The site on this archaeal DUF424 domain-containing protein posed a mixed chemical problem. Its strands and a neighboring helix presented greasy side chains close to acidic and basic ones, so an antibody Fv had to cover nonpolar surface while accommodating charges that are costly to take out of water.

Target sequence: MMGDDGAPGDYNEMSMCLRTYTIGGEVLVAVCDSELLGQRFTEKELQLEVSVSFFGQELASAAMLEMALEEATIANFVGERAVAWAIAFEYVDRENVLRIDGVPCAQMVRM

Starting Fv: VH: EVQLVQSGAEVKKPGESLKISCKGSGYKLKDPIMGWVRQMPGKGLEWMGDINVFLSPPTYSEKFKVQVTISADKSISTAYLQWSSLKASDTAMYYCARDGLFFFSLGPSPFPYWGQGTLVTVSS VL: DIVMTQTPLSLSVTPGQPASISCRSSQSLVDSDGDIQLHWYLQKPGQSPQLLIYKVSNRFSGVPDRFSGSGSGTDFTLKISRVEAEDVGVYYCSQSLDDPRTFGQGTKVEIK

Co-folded model of the target and the binder:
Amino acid sequence: MMGDDGAPGDYNEMSMCLRTYTIGGEVLVAVCDSELLGQRFTEKELQLEVSVSFFGQELASAAMLEMALEEATIANFVGERAVAWAIAFEYVDRENVLRIDGVPCAQMVRM
Amino acid sequence: EVQLVQSGAEVKKPGESLKISCKGSGYKLKDPIMGWVRQMPGKGLEWMGDINVFLSPPTYSEKFKVQVTISADKSISTAYLQWSSLKASDTAMYYCARDGLFFFSLGPSPFPYWGQGTLVTVSS
Amino acid sequence: DIVMTQTPLSLSVTPGQPASISCRSSQSLVDSDGDIQLHWYLQKPGQSPQLLIYKVSNRFSGVPDRFSGSGSGTDFTLKISRVEAEDVGVYYCSQSLDDPRTFGQGTKVEIK
């Protein structure tokens, strides 16, 4: 079972931000848990920055995520929900998750 | 651990072509930006351009964009710096460098990881 | 292009004494997130450059605490509280706010 956040309403249990970029023939999709937006996490020399400029502020429906990821050639995922979703839908392997200050992040790259 | 291994030193004549390489390894996330930095003998550092190994095309310093070609082969995590016709003034040390401290940001990043350098000597 | 100007260009220091290197940018280095994109590198003799300080004041992993950075706006300083023999080399400030990335001219630090 994936990403049970326990939210009572139906304001989508998947409170995630989504932004898409088209760069030189690649489609990059950035996904993060919405509550992480604007935060910076540090562990030794590593920093994970969940910037508004990169991840955007637009909340995504499940349908929007599926559509965006279908077209993606690169996808960046940050947060427990985003990474769990990415693993469940086989965009990333559990073994390839990096944690910075307890925050999981992962990347999908289509070769 | 992150490593950048560059191809070996080159001794060339003016007019010859050359392609040098920088192979990266040891990082979990595979979206590196690989930059090239020139150091002329006895001089400082000059950024030439960079490339996201997966997201081509490259970005160039205006000074270098007609002089060199930056490219990548994502299947082997390798970036290249290429001249079609070398000049004596291309004699320099060439470093590759990689970002990697600040994840999932399009914002500015320093270069924490550097290759060992490739000395290119162009003389008659 | 953002011009980075270092002073002094050469510095001869008695072991154990402090050293200070100034770097001035031709414009503000503050990005849209409020971060200041000013970094310091050291190139020891015969070696590749190595990152010392990023975003003004943050020490990179393995960098001794005798190195510190400060500054804001366009004026930045790298300080070495007690210079040691292993600190010899050329120090560069660098900005990553705008392309092209640019470096200062370098400050050569040597031991008297």

All structures were modeled, and the binding effects estimated from them have not been tested experimentally. Binder residues are marked heavy or light and numbered sequentially along each chain, not by an antibody scheme.

## Variant 1: heavy D31M, S56G and L101T

Heavy D31 had hydrogen-bonded to target Q107, and heavy S56 had grazed target I23 and G24. Heavy L101, in CDR-H3, had rested on target E45 and paired backbones with target Q47. Predicted binding was essentially unchanged, so the starting design stayed. Heavy M31 and T101 held no steady contacts, but gains elsewhere, including a salt bridge from heavy K74 to target E26, may have compensated.

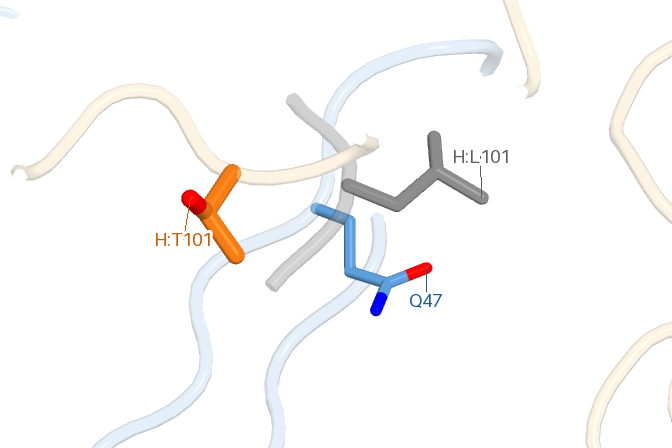
Heavy L101T near target Q47, with the old binder laid onto the new pose, the old side chain gray, the new one orange and the target blue. Only one of the repeated predictions is pictured each time, with dashes for its possible hydrogen bonds; the discussion ignores those that don't recur across predictions.

## Variant 2: heavy L101K, light D33Y and F60W

Heavy L101 and light F60 had both touched target E45, while light D33 sat near the like charge of target E49. By the score this was a tie, and nothing was kept. The pose shifted, and light Y33 lay against target R40 and hydrogen-bonded to E49. Heavy positions 101 and 103 lost their backbone bonds to target Q47, perhaps canceling that gain.

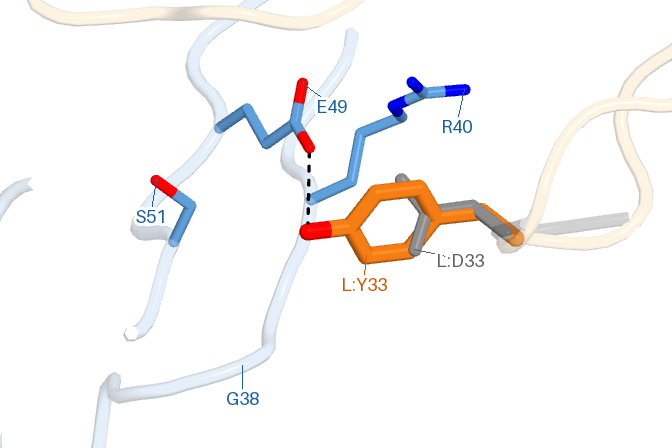
Light D33Y near target R40 and E49, with the old binder laid onto the new pose.

## Variant 3: light S61K

Light S61 had leaned on target E45. The mutation left predicted binding about level and was dropped. Lysine touched the same glutamate without forming a salt bridge, so a nearby opposite charge apparently added little.

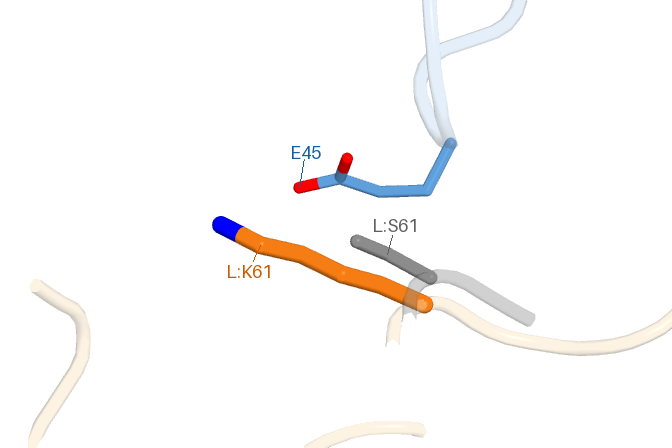
Light S61K beside target E45.

## Variant 4: heavy L101R, F103G and F104V

Heavy L101 had covered target E45, and heavy F103 target L46, L98 and I100. Heavy F104 had occupied a largely nonpolar pocket that included target L48, F55, V78 and C105. The variant was predicted to bind more weakly. No reliable pose emerged, though losing both rings plausibly removed much of the loop's hydrophobic grip.

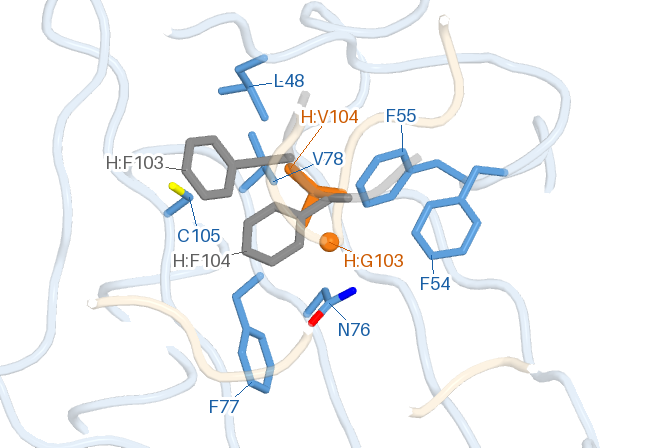
Heavy F104V and F103G with target L48, F54, F55, V78 and C105.

## Variant 5: heavy P57D, F103L and G107K

Heavy P57 had brushed target G24, heavy F103 had lain against target L46, L98 and I100, and heavy G107 had lacked a steady partner. This combination was predicted to bind far more tightly and became the best design so far.

Heavy K107 formed a salt bridge with target E49, despite sitting near target R40. Heavy L103 retained target L46, I100 and the backbone bond to Q47, while heavy D57 only skimmed target I23. The bridge from heavy K74 to target E26 also appeared. Charge pairing and a better-fitting leucine may both have helped, but their effects were not separated.

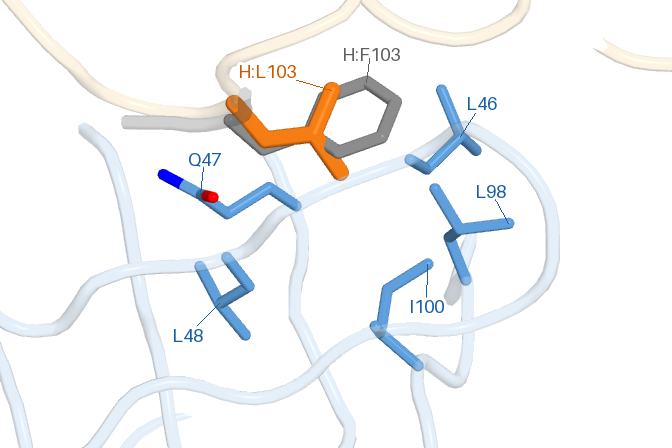
Heavy F103L among target L46, Q47, L98 and I100.

## Variant 6: heavy L103Y

Heavy L103 had nestled against target L46 and I100. Tyrosine was inferior by the score. It reached target L98 and added a backbone bond to E49, but left L46. A bulky ring with a polar tip may have suited this greasy patch less well.

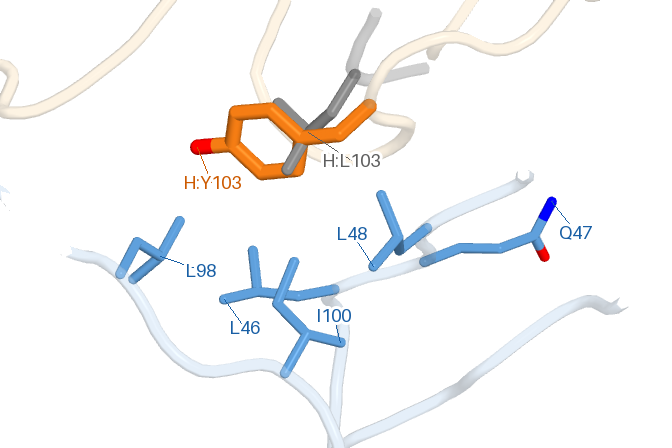
Heavy L103Y among target L46, Q47, L98 and I100.

## Variant 7: heavy L29S, D31N and L103F

Heavy L29 had touched target L98, heavy D31 had grazed target Q107, and heavy L103 had met target L46 and I100. The result was predicted to bind far more weakly. Heavy S29 and N31 made no lasting contact, although the restored phenylalanine additionally reached target L48 and L98. Lost CDR-H1 packing, the larger ring or both could have been responsible.

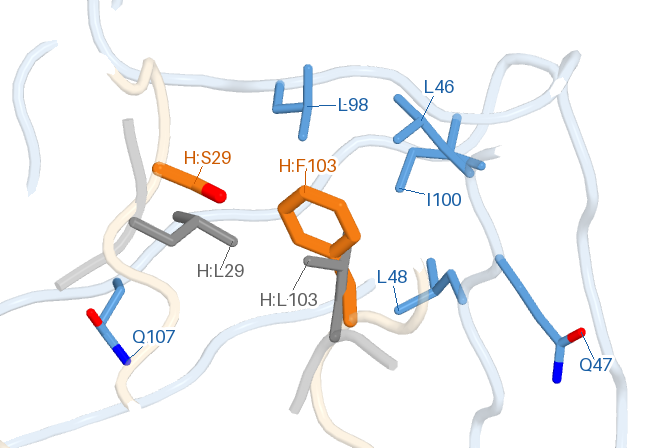
Heavy L103F and L29S with target L46, L48, L98, I100 and Q107.

## Variant 8: heavy D31N and F104I

Heavy D31 had lain at the edge of target Q107, and heavy F104 among target L48, F55, N76, V78 and C105. By the score, the pair was inferior to the best design so far. Both replacements kept the same neighbors, so the contacts did not explain the drop. Isoleucine may have filled the pocket less completely.

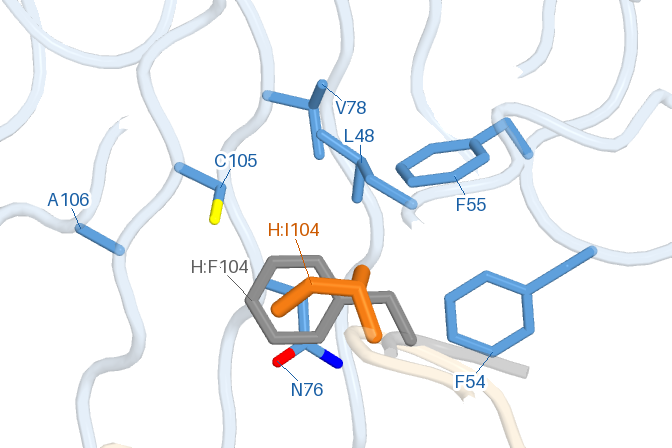
Heavy F104I among target L48, F55, N76, V78 and C105.

## Variant 9: heavy L55F

In CDR-H2, heavy L55 had rested against target I23, E26 and I74. Predicted binding hardly moved, and leucine stayed. The ring kept those partners and extended to target L28, suggesting room for bulk but little reward for it alone.

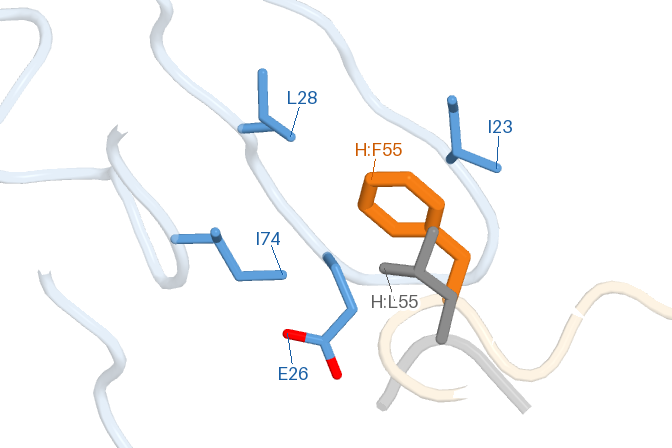
Heavy L55F against target I23, E26, L28 and I74.

## Variant 10: heavy L103S and light D33N

Heavy L103 had covered target L46 and I100, while light D33 faced target E49. This variant was far inferior by the score. Its pose was too uncertain to interpret, but a small polar serine would be expected to cover that nonpolar patch poorly. The light mutation's share was unknown.

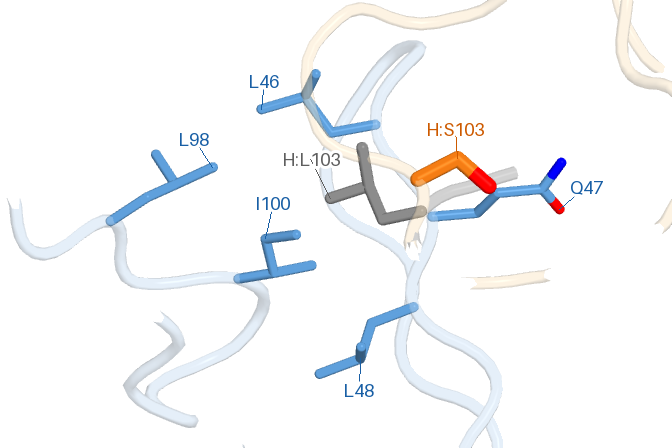
Heavy L103S with target L46, Q47, L98 and I100.

## Variant 11: heavy L103W

The starting point was again heavy L103 against target L46 and I100. With tryptophan, the Fv was predicted to bind more weakly. The indole kept both partners and added target L98, and the backbone bond to Q47 survived. Contacts alone gave no explanation, but as with tyrosine, a large ring may have fitted less comfortably.

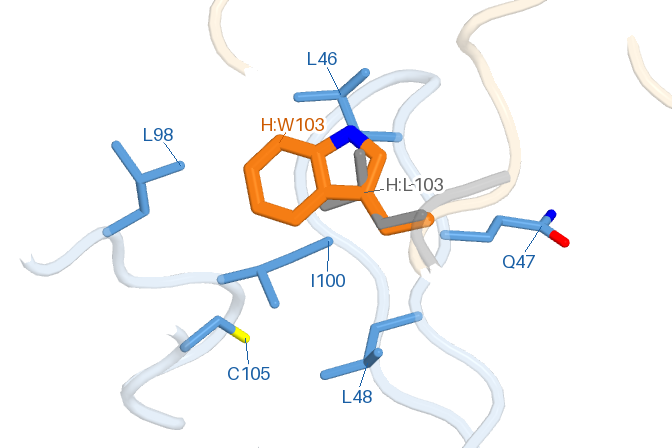
Heavy L103W among target L46, Q47, L98 and I100.

## Variant 12: heavy L101N

Heavy L101 had lain along target E45 and bonded to the backbone of Q47. This single mutation proved far inferior by the score. Asparagine kept that bond and added one to target E45's backbone, but both this position and light Y54 stopped packing against the glutamate. Nonpolar cover probably mattered in this pose. Threonine and lysine had been tolerated earlier, but alongside other mutations and rearranged contacts.

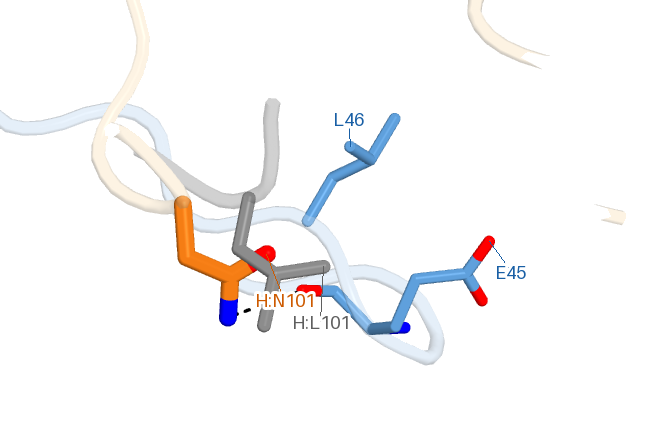
Heavy L101N beside target E45 and L46.

## Variant 13: heavy F104T and light D33R

Heavy F104 had filled the pocket around target F55 and V78, and light D33 had neighbored target E49. The mutated Fv was predicted to bind far more weakly. In a shifted pose, heavy T104 bonded to target E49's backbone but lost N76, V78 and C105. Light R33 sat near target R40, trading one like-charge pairing for another. Either mutation could have hurt.

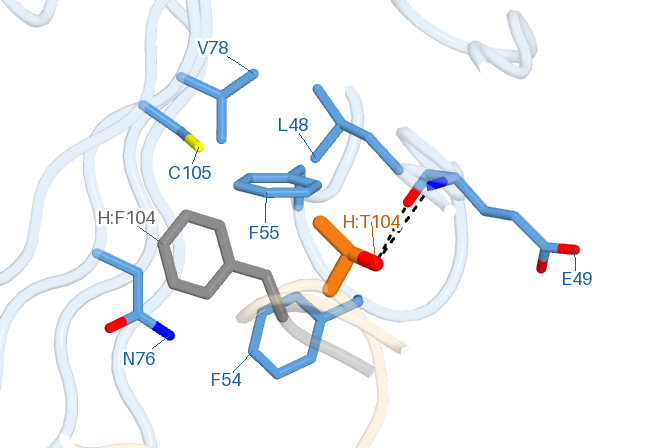
Heavy F104T with target L48, E49, F55, N76, V78 and C105.

## Variant 14: light K55Q

Light K55 had hydrogen-bonded to target Q47 while sitting near positive target R40. Glutamine was superior by the score and joined the best design so far. It only brushed target Q47, so relief from repulsion probably outweighed the lost bond. Heavy F54 also gained contact with target I74.

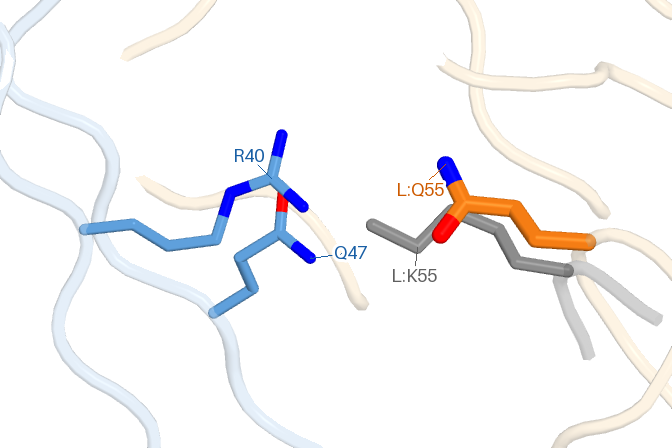
Light K55Q near target R40 and Q47.

## Variant 15: heavy L55F and light D33P

Heavy L55 had touched target I23, E26 and I74, and light D33 had remained near target E49. The variant was predicted to bind more tightly, and both mutations were kept. Heavy F55 again reached target L28, while light P33 merely grazed target E49. Since heavy L55F alone had been neutral, removing the acid may have helped, although proline was never tried alone and the background had changed.

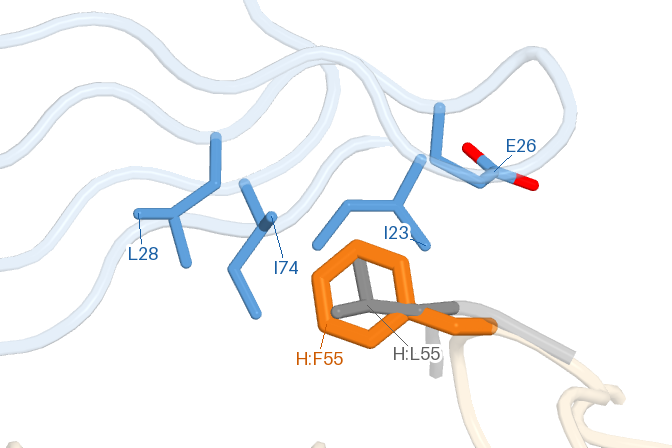
Heavy L55F against target I23, E26, L28 and I74.

## The resulting design

Variant 15 was the overall best, predicted to bind far more tightly than the start. It carried heavy L55F, P57D, F103L and G107K, plus light D33P and K55Q.

Final Fv: VH: EVQLVQSGAEVKKPGESLKISCKGSGYKLKDPIMGWVRQMPGKGLEWMGDINVFFSDPTYSEKFKVQVTISADKSISTAYLQWSSLKASDTAMYYCARDGLFLFSLKPSPFPYWGQGTLVTVSS VL: DIVMTQTPLSLSVTPGQPASISCRSSQSLVDSPGDIQLHWYLQKPGQSPQLLIYQVSNRFSGVPDRFSGSGSGTDFTLKISRVEAEDVGVYYCSQSLDDPRTFGQGTKVEIK

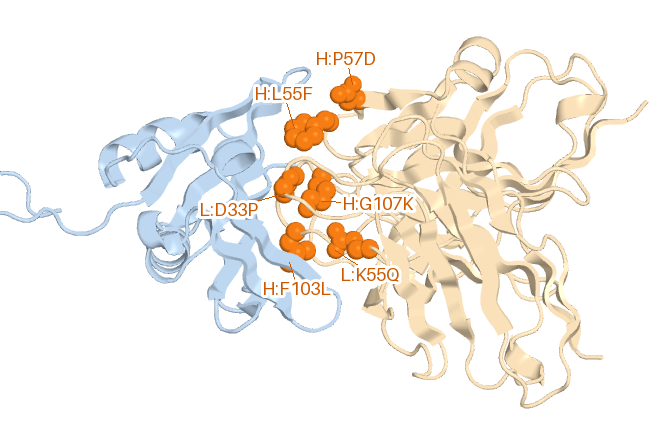
The final complex, with the target pale blue, the binder pale orange and side chains that differ from the start as orange spheres.

## What this target wanted

The predictions favored a CDR-H3 that paired its backbone with target Q47 and carried well-fitted hydrophobic side chains: leucine at heavy 101 over target E45, leucine at heavy 103 beside target I100, and phenylalanine at heavy 104 against target F55, V78 and C105. Heavy F54 and either leucine or phenylalanine at heavy 55 covered a second patch around target I74.

Near target R40 and E49, the favored designs had lysine at heavy 107 pairing with the glutamate, light D35 pairing with the arginine, and uncharged residues at light 33 and 55. The predictions disfavored large aromatics at heavy 103 and asparagine at heavy 101, even when these added contacts. Shrinking heavy 104, or cutting heavy 103 to serine or glycine, also looked unfavorable, though that evidence came only from combined mutations.